Reshaping an antibody Fv against a DUF3330 domain-containing protein

A single tryptophan occurs in the target, a small bacterial DUF3330 domain-containing protein. It lay in a loop, close in sequence to both hydrophobic and acidic residues. No experiments stand behind this account: every structure and every outcome was computed.

The target sequence was: MTPRYAILTCPVCWNEIELDDKTITYNFKEYIFTFCSQECYNKFNEEPNYYIEIMLSSINHKCSCGGNCCCNE

The starting Fv was: VH: QVQLVESGPEMRKPGESLKISCKTSGYSSTYHFIAWVRQLPGKGLQWMGIIYLRSGEARYHPSVQGHVTMSTDSSLTTAYLQWSSLKASDTGIYYCARANLYELEPLIMDSWGQGTLVTVSS VL: DIQLTQSPDSLAVSLGERATINCKSSQSLLFRSTQRNYLAWYQHKSGQPPKLLFFWASTRASGVSDRFSGSGSGTDFTLTIDNLQAEDVALYYCQHLKGSPKNFGQGTKLEIK

A model of the two together, with the target as the first chain:
């Protein structure tokens, strides 16, 4: 079982999200996408792959470069 | 290794149009968020908004909404900032910056262009 | 909209001494879910682009001297520069990263006394 990583920036409005028990989420592979509103979630559902690509292409992975790890940007 | 190179200084009169550019290089340039930040005379830095280069979709600070337009070129490697009608109050330095998600959270401006001086005077 | 107020507007500090710059937010920048404060600090030297110093209030960006430190939580934040050097003369800005618009503070000018 692979843990999922929450993306705390809304894919639609690009604003930062503080999680609470009412936060709308969407699971994709190892990620949990979060949304600031129902309106943003509805827009996301019109073209999910478009918004997923926006967020995943913009990740700057912090890593330890003591080995052969992910130190590309 | 990301590099952002902005277009050169511009001089204009009020009412004229202008388009300045920010060219990206150094990795897959088609997947950048580019923010625009300006510094007006005697003022501090002002965040103007952000664009996703691949789609051209943008978000604007309310104070510049409707006055400036952010866009991208067909190669999806250059961000543009443009005015259809400049004001003297637009005089200032305009920076572009790459914004990335850090640990899946905020978009942080971690690389900056050298700035474009825009002078608008009668 | 979240507003950031820096203090002082300017300060002069002797070489080798400590400079302290404060930033106050109109709303809390602490996200309870992550226990992080969504605030960044920038250094802006004349003739250069701004340089990121800190994000999450206290996380040092790559290439930033350990003489710099960021601290604070909620609405009150501090940038501290120990053992002040001539190269530290600059404008310093805080910026919030909690939604939009992502306003900067008005800036603080740091000079050598």
């Amino acid at each position: 079982m692979t843990p999922r990583y929450a993306i705390l920036t809304c894919p639609v409005c690009w604003n930062e999200i503080e999680l609470d028990d009412k936060t709308i989420t969407y699971n994709f592979k190892e990620y949990i996408f979060t949304f600031c509103s129902q309106e943003c979630y509805n827009k996301f559902n019109e073209e999910p792959n478009y918004y997923i690509e926006i967020m995943l292409s913009s990740i700057n992975h912090k890593c330890s470069c003591g080995g052969n790890c992910c130190c590309n940007e | 290794q990301v590099q952002l190179v902005e277009s050169g200084p511009e001089m204009r009169k009020p009412g004229e149009s202008l388009k300045i550019s920010c060219k990206t290089s150094g990795y897959s340039s088609t997947y950048h968020f580019i923010a625009w930040v300006r510094q007006l005379p005697g003022k501090g830095l002002q965040w103007m908004g952000i664009i996703y280069l691949r789609s051209g979709e943008a978000r604007y600070h309310p104070s510049v909404q409707g006055h400036v337009t952010m866009s991208t070129d067909s190669s999806l490697t250059t961000a543009y900032l443009q005015w259809s009608s400049l004001k003297a109050s637009d005089t200032g330095i305009y920076y572009c910056a790459r914004a990335n998600l850090y640990e899946l959270e905020p978009l942080i401006m971690d690389s900056w262009g050298q700035g474009t001086l825009v002078t608008v005077s009668s | 909209d979240i507003q950031l107020t820096q203090s002082p507007d300017s300060l002069a500090v002797s070489l080798g001494e400590r400079a302290t710059i404060n930033c106050k937010s109109s709303q809390s920048l602490l996200f309870r879910s992550t226990q992080r404060n969504y605030l960044a600090w920038y250094q802006h030297k004349s003739g250069q682009p701004p340089k990121l110093l800190f994000f999450w209030a206290s996380t040092r960006a790559s290439g930033v001297s350990d003489r710099f430190s960021g601290s604070g939580s909620g609405t009150d934040f501090t940038l501290t520069i120990d053992n002040l050097q001539a190269e530290d003369v600059a404008l310093y800005y805080c910026q919030h990263l909690k939604g939009s618009p992502k306003n900067f503070g008005q800036g603080t000018k740091l000079e050598i006394k």

Residues are numbered sequentially along each chain, not by an antibody numbering scheme. The prefixes H: and L: mark the binder's heavy and light chains, and unprefixed residues, such as the tryptophan W14, belong to the target. Each mutant was made from, and compared with, the best design so far, called the reference. The starting Fv, the first reference, could not be placed on the target with confidence.

The first mutant combined F to R at position L:31 in CDR-L1 with S to P at L:100 and K to M at L:102 in CDR-L3. None of the old residues had contacts that could be assigned. This binder was predicted to stick to the target less well than the reference. It too lacked a reliable pose, so no structural reason could be given.

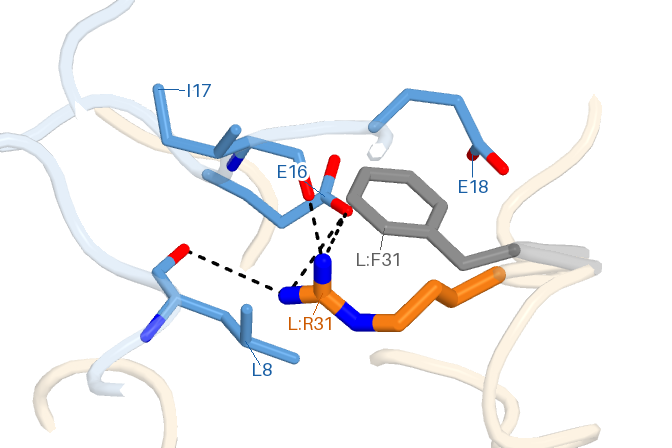
Position L:31, F to R, is shown near L8, E16, I17 and E18, with the old side chain gray, the new one orange and target residues blue. Throughout, dashed lines are the polar contacts of just the one model drawn; a bond that most other predictions lack is treated as absent in the text.

The next mutant changed F to N at position L:31, where the phenylalanine had no established partner. The modelled complex appeared more stable, and this mutant became the reference. A confident pose emerged, with L:N31 hydrogen bonding to the backbone of I17 and resting against E18. A short, neutral amide probably suited this exposed backbone and its acidic neighbours better than an aromatic ring did.

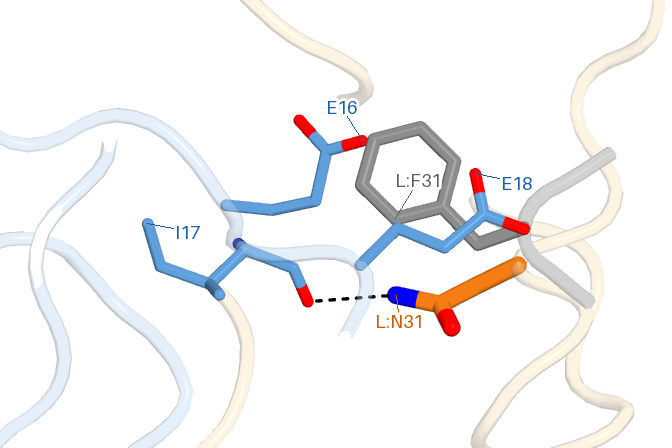
Position L:31, F to N, is shown with E16, I17 and E18.

Three mutations followed together: R to L at position H:54, Y to D at L:38 and G to I at L:99. H:R54 in CDR-H2 had formed a salt bridge with E53, L:Y38 had lain against E16, and the backbone of L:G99 had hydrogen bonded to E16. The set appeared detrimental to predicted binding. The pose became uncertain. Losing a salt bridge, placing an acid beside E16 or crowding the glycine site could each have contributed.

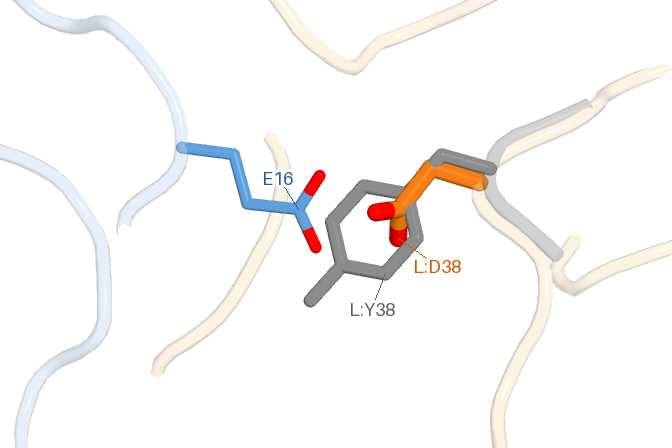
Position L:38, Y to D, is shown beside E16.

In CDR-H2, S to T at position H:55 altered a serine that touched and hydrogen bonded to Y50, a helix residue. For predicted binding, the mutation was detrimental. No dependable pose remained. Threonine retains the hydroxyl, so its extra methyl group may have been hard to accommodate.

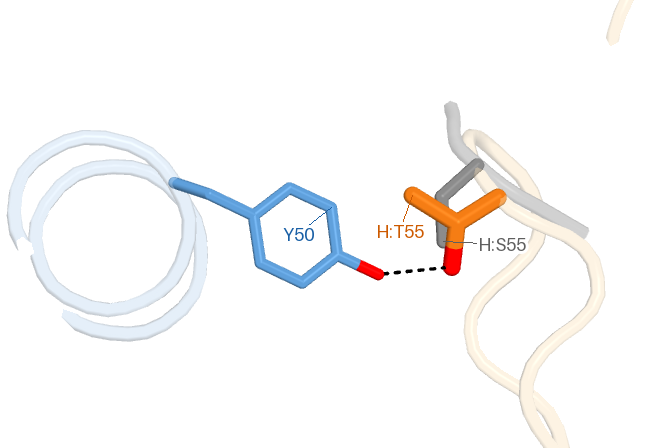
Position H:55, S to T, is shown beside Y50.

G to I at position L:99 was then tested alone, at the glycine whose backbone bonded to E16. With this mutation, the binder was expected to hold the target more loosely. It could no longer be placed reliably. A branched side chain may have crowded the loop or disfavored a backbone shape open to glycine.

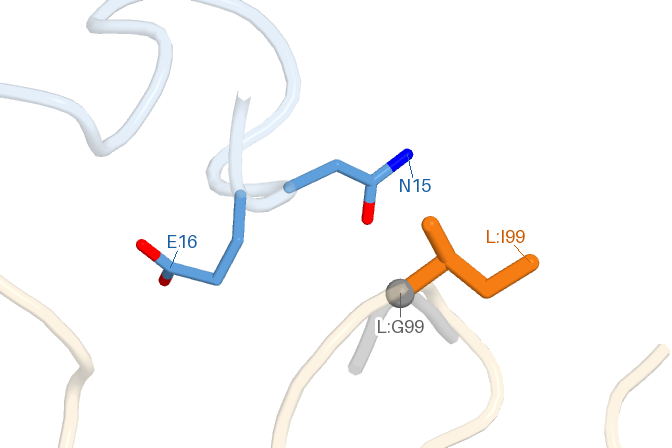
Position L:99, G to I, is shown with N15 and E16.

In CDR-H3, L to I at position H:104 changed a leucine that nestled among Y5, A6, I7, Y31 and I59 and shared a backbone hydrogen bond with L8. The mutation was predicted to be roughly binding-neutral, and the reference was kept. The pose shifted, leaving the isoleucine only grazing L8 and T9, and contacts elsewhere with I54, T9 and L19 were lost. The contacts did not explain why this cost so little.

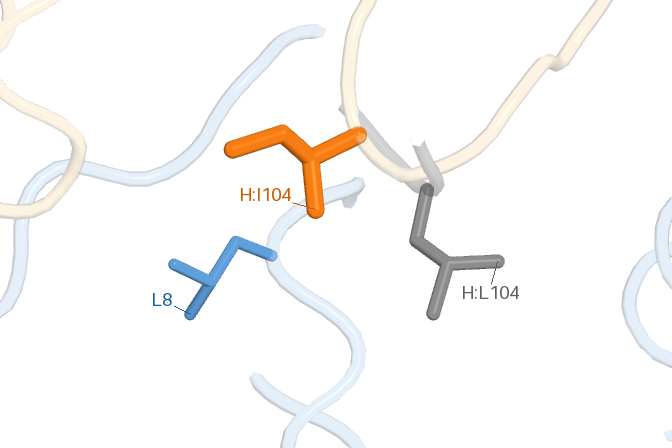
Position H:104, L to I, is shown near L8, with the old binder laid onto the new pose.

Another mutant joined E to W at position H:103, R to K at L:32 and S to L at L:33. H:E103 had no persistent partner, the backbone of L:R32 had bonded to E18, and L:S33 had touched L19 and hydrogen bonded to its backbone. This binder was predicted to stick far less well than the reference. It had no trustworthy pose, and this comparison could not apportion the blame.

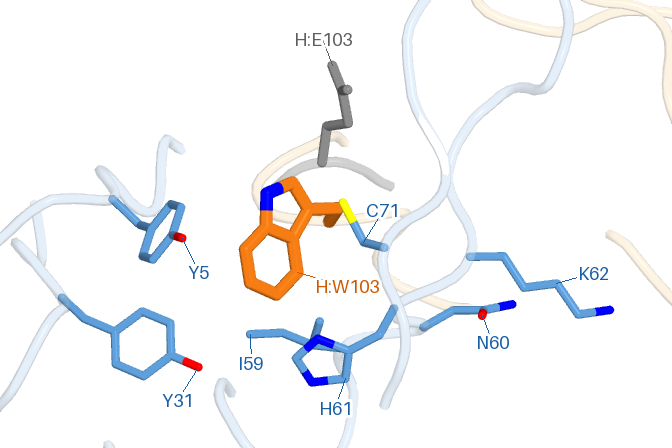
Position H:103, E to W, is shown with surrounding target residues including Y5, Y31, I59 and N60.

E to S at position H:105 replaced a glutamate that leaned on L8 and bonded through its backbone to T9. The modelled complex appeared about as stable as the reference, which stayed. The serine still touched L8 and hydrogen bonded to its backbone and to T9. Meanwhile, E16 gained a salt bridge with L:K102 and lost contact with L:K98. These exchanges may have roughly cancelled.

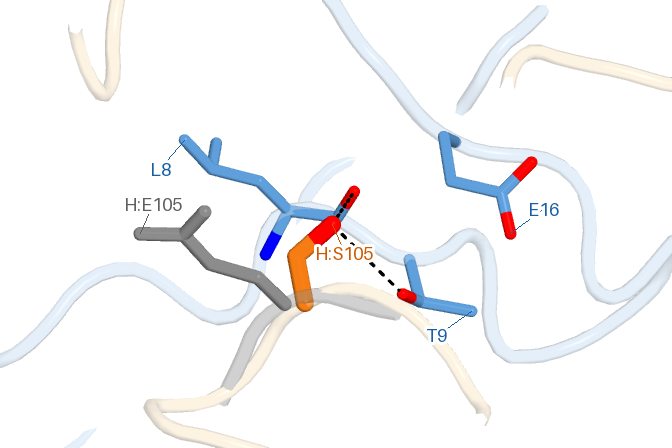
Position H:105, E to S, is shown with L8, T9 and E16.

S to L at position L:33 was next made alone, replacing the serine that bonded to the backbone of L19. It appeared strongly detrimental to predicted binding. The pose was no longer well defined. Leucine is larger and has no hydroxyl to offer a backbone, and this mutation alone could have accounted for the decline of the triple mutant that contained it.

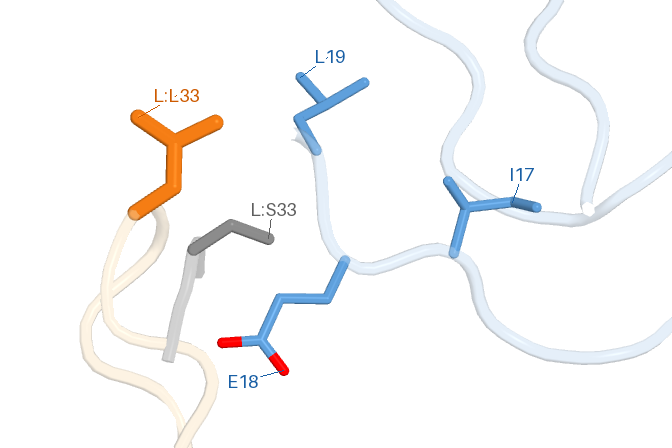
Position L:33, S to L, is shown with I17, E18 and L19.

A further mutant carried Y to K at position H:102, L to F at H:104 and S to T at L:33. H:Y102 had touched and hydrogen bonded to N60, H:L104 had occupied the hydrophobic patch around I7, and L:S33 had held L19. For predicted binding, the combination was about neutral, and it was not adopted. The lysine found no lasting partner, but the phenylalanine retained I7, Y31, I59 and the bond to L8, adding a backbone bond to T9. The threonine preserved both interactions with L19, suggesting that a small hydroxyl side chain was what that position needed.

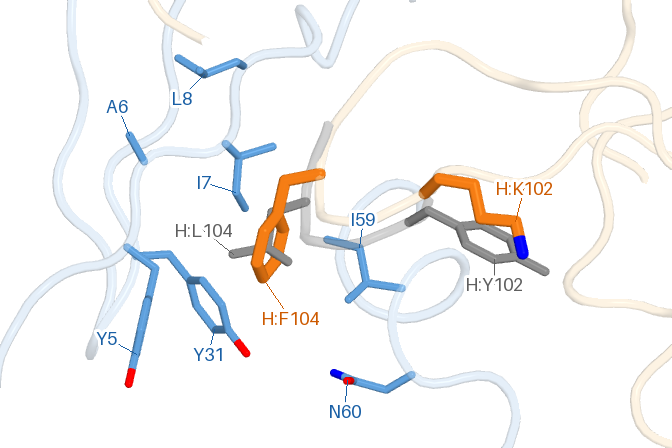
Positions H:104, L to F, and H:102, Y to K, are shown with target residues including I7, L8, Y31, I59 and N60.

Y to S at position H:102 was then combined with Y to E at L:38 and L to N at L:97. The tyrosines had contacted N60 and E16 respectively, while L:L97 had only brushed E16. With these mutations, the binder was expected to hold the target more loosely. No convincing pose was found. An acid at L:38 may again have been repelled by E16, although neither acidic substitution was tested alone.

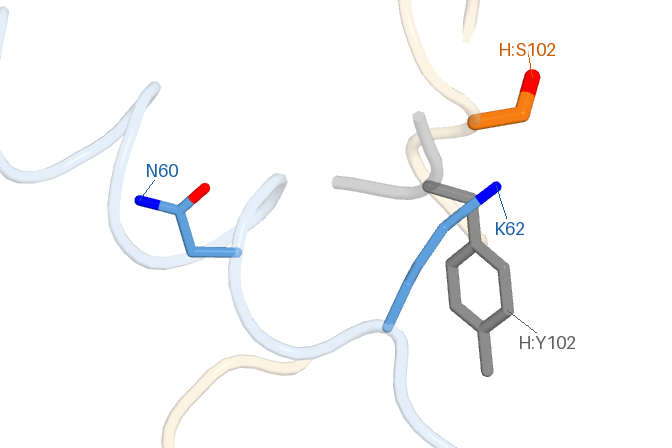
Position H:102, Y to S, is shown with N60 and K62.

N to M at position L:31 replaced the asparagine that bonded to the I17 backbone and touched E18. The mutation was a predicted loss for binding. The binder's placement became uncertain. Like the original phenylalanine, methionine lacks the amide that had apparently secured this part of CDR-L1.

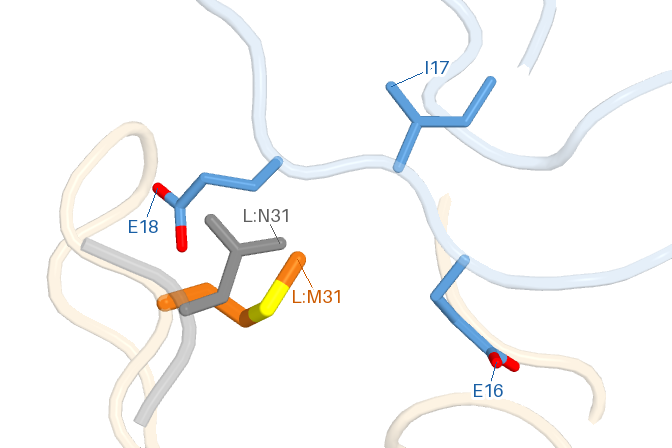
Position L:31, N to M, is shown with E16, I17 and E18.

In CDR-H2, E to D at position H:57 shortened a side chain that lay against W14 and hydrogen bonded to Y50. This binder was predicted to stick far better, and it became the reference. The aspartate kept only the W14 contact, and the pose shifted. H:Y31 reached H61, H:Y102 reached K62 and L:N31 gained a hydrogen bond to E16, while H:L104 lost Y5, Y31 and its bond to L8. The benefit may have come from this reseating, since the aspartate's own contacts did not explain it.

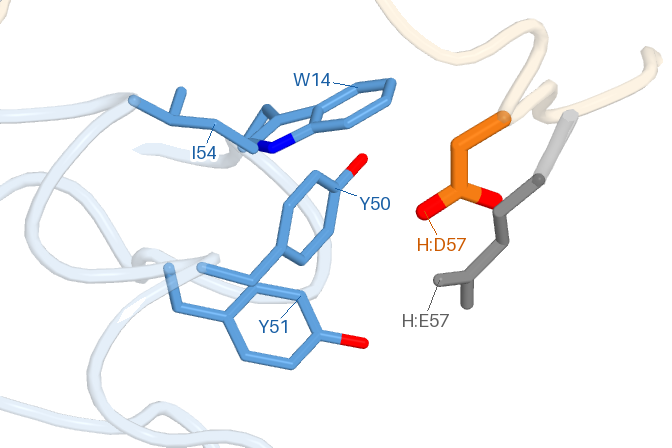
Position H:57, E to D, is shown with W14, Y50, Y51 and I54.

E to Q at position H:105 removed the charge from a residue that now only skimmed T9. The modelled complex appeared much less stable than the reference. The glutamine made a backbone hydrogen bond to T9, and a shift in pose added heavy-chain contacts with E53, S57 and S58 while giving up those with H61 and K62. These trades offered no clear reason for so large a decline.

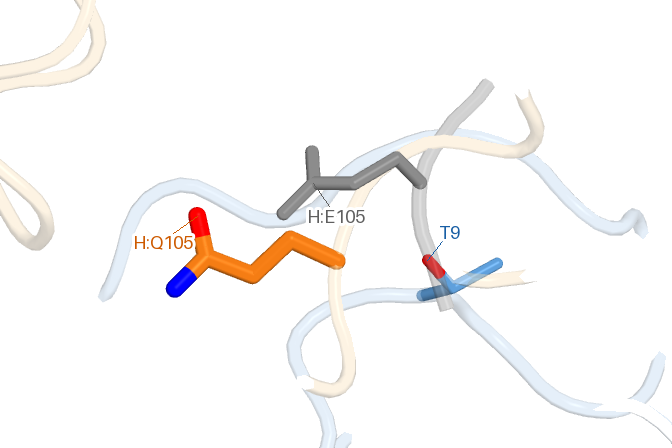
Position H:105, E to Q, is shown beside T9.

The same E to Q at position H:105 was then joined by P to L at H:106 and L to I at H:107. The glutamate had skimmed T9, the proline had no stable partner, and the leucine had just reached W14. The trio appeared strongly beneficial to predicted binding and became the reference. In another shifted pose, H:Q105 bonded through its backbone to T9, H:L106 lightly touched T9 and E16, and H:I107 settled against T9 and W14. H:L101 gained a backbone bond with S58, H:F33 met S58 and H:D57 met Y50. Because the glutamine alone had fared badly, the gain evidently required one or both neighbouring mutations, perhaps through a reshaped CDR-H3.

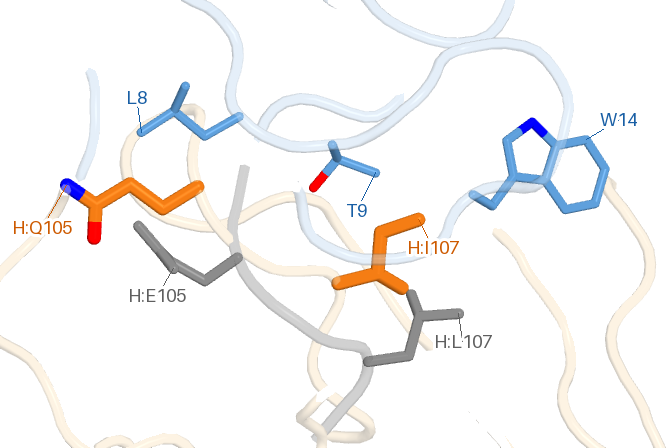
Positions H:105, E to Q, and H:107, L to I, are shown with L8, T9 and W14.

Another mutant combined Y to F at position H:52, L to V at H:101 and R to L at L:32. H:Y52 had lain against W14 and I54. H:L101 had touched M55 and I59 and made backbone bonds with S58 and N60, while L:R32 had engaged E18 through a salt bridge, close contact and a backbone bond. For predicted binding, the set was strongly detrimental. The phenylalanine kept both partners, but the valine retained only I59 and the leucine could not form the salt bridge. H:F33 also lost I54 and S58, and H:S55 its bond to Y50. These losses probably outweighed a few new contacts, though no single mutation could be blamed.

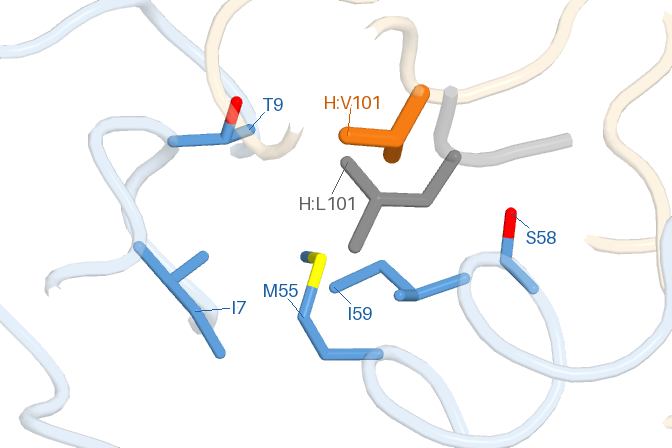
Position H:101, L to V, is shown with I7, T9, M55, S58 and I59.

L to Y at position H:104 was tried with S to T at H:111 and F to I at the framework position L:55. Only the leucine had steady contacts, touching I7, Y31 and I59 and bonding to the L8 backbone. With these mutations, the binder was expected to bind about as before, so the reference stood. The tyrosine kept those contacts and added Y5, while the other two residues remained without partners. E16 exchanged a hydrogen bond with L:N31 for one with L:G99. The patch apparently had room for a ring without clearly rewarding it.

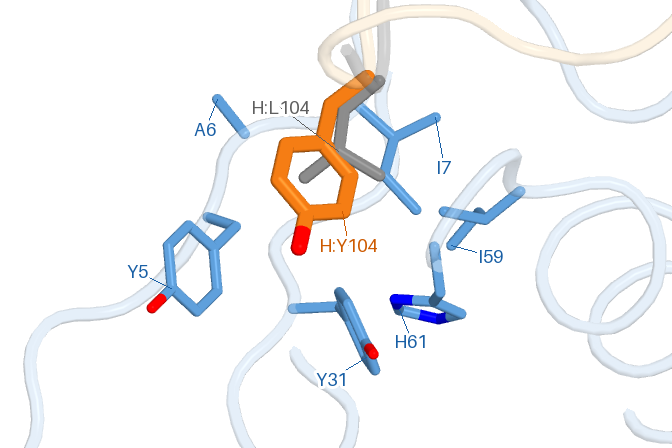
Position H:104, L to Y, is shown with target residues including Y5, I7, Y31 and I59.

The best design overall carried F to N at L:31, E to D at H:57, E to Q at H:105, P to L at H:106 and L to I at H:107. It had a confidently modelled interface and was predicted to bind far better than the start.

Its sequence was: VH: QVQLVESGPEMRKPGESLKISCKTSGYSSTYHFIAWVRQLPGKGLQWMGIIYLRSGDARYHPSVQGHVTMSTDSSLTTAYLQWSSLKASDTGIYYCARANLYELQLIIMDSWGQGTLVTVSS VL: DIQLTQSPDSLAVSLGERATINCKSSQSLLNRSTQRNYLAWYQHKSGQPPKLLFFWASTRASGVSDRFSGSGSGTDFTLTIDNLQAEDVALYYCQHLKGSPKNFGQGTKLEIK

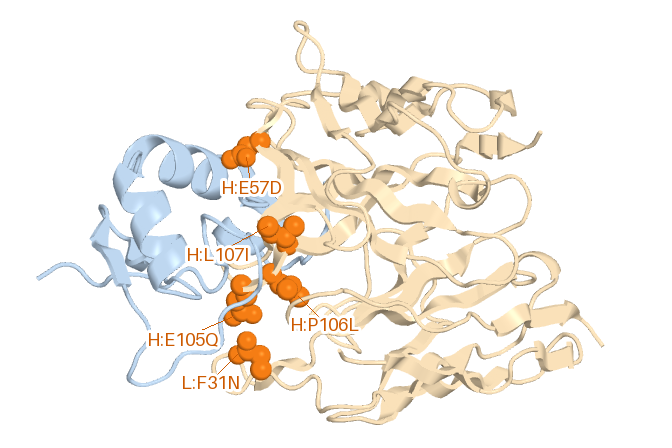
The final complex is shown with the target pale blue, the binder pale orange and the side chains that differ from the start as orange spheres.

The predictions favored a heavy chain that covered the target's hydrophobic surface. W14 was surrounded by H:F33, H:I50, H:Y52, H:D57, H:R59 and H:I107, while Y50 was met by short polar side chains, serine at H:55 and aspartate at H:57. In CDR-H3, H:L101 lay against M55 and I59 with backbone bonds to S58 and N60. H:104 accepted leucine or an aromatic ring against I7, Y31 and I59, and glutamine at H:105 was favored only in the company of H:L106 and H:I107.

Along the loop from N15 to L19, the predictions favored polar light-chain partners: asparagine at L:31, serine or threonine at L:33, and glycine at L:99, with L:R32 and L:K98 supplying positive charge to the glutamates. They disfavored large hydrophobic residues at L:31, L:33 and L:99, threonine at H:55, and glutamine alone at H:105. Less certainly, since these changes were seen only in combination, they argued against an acid at L:38, a shorter side chain at H:101 and removal of the charge at L:32.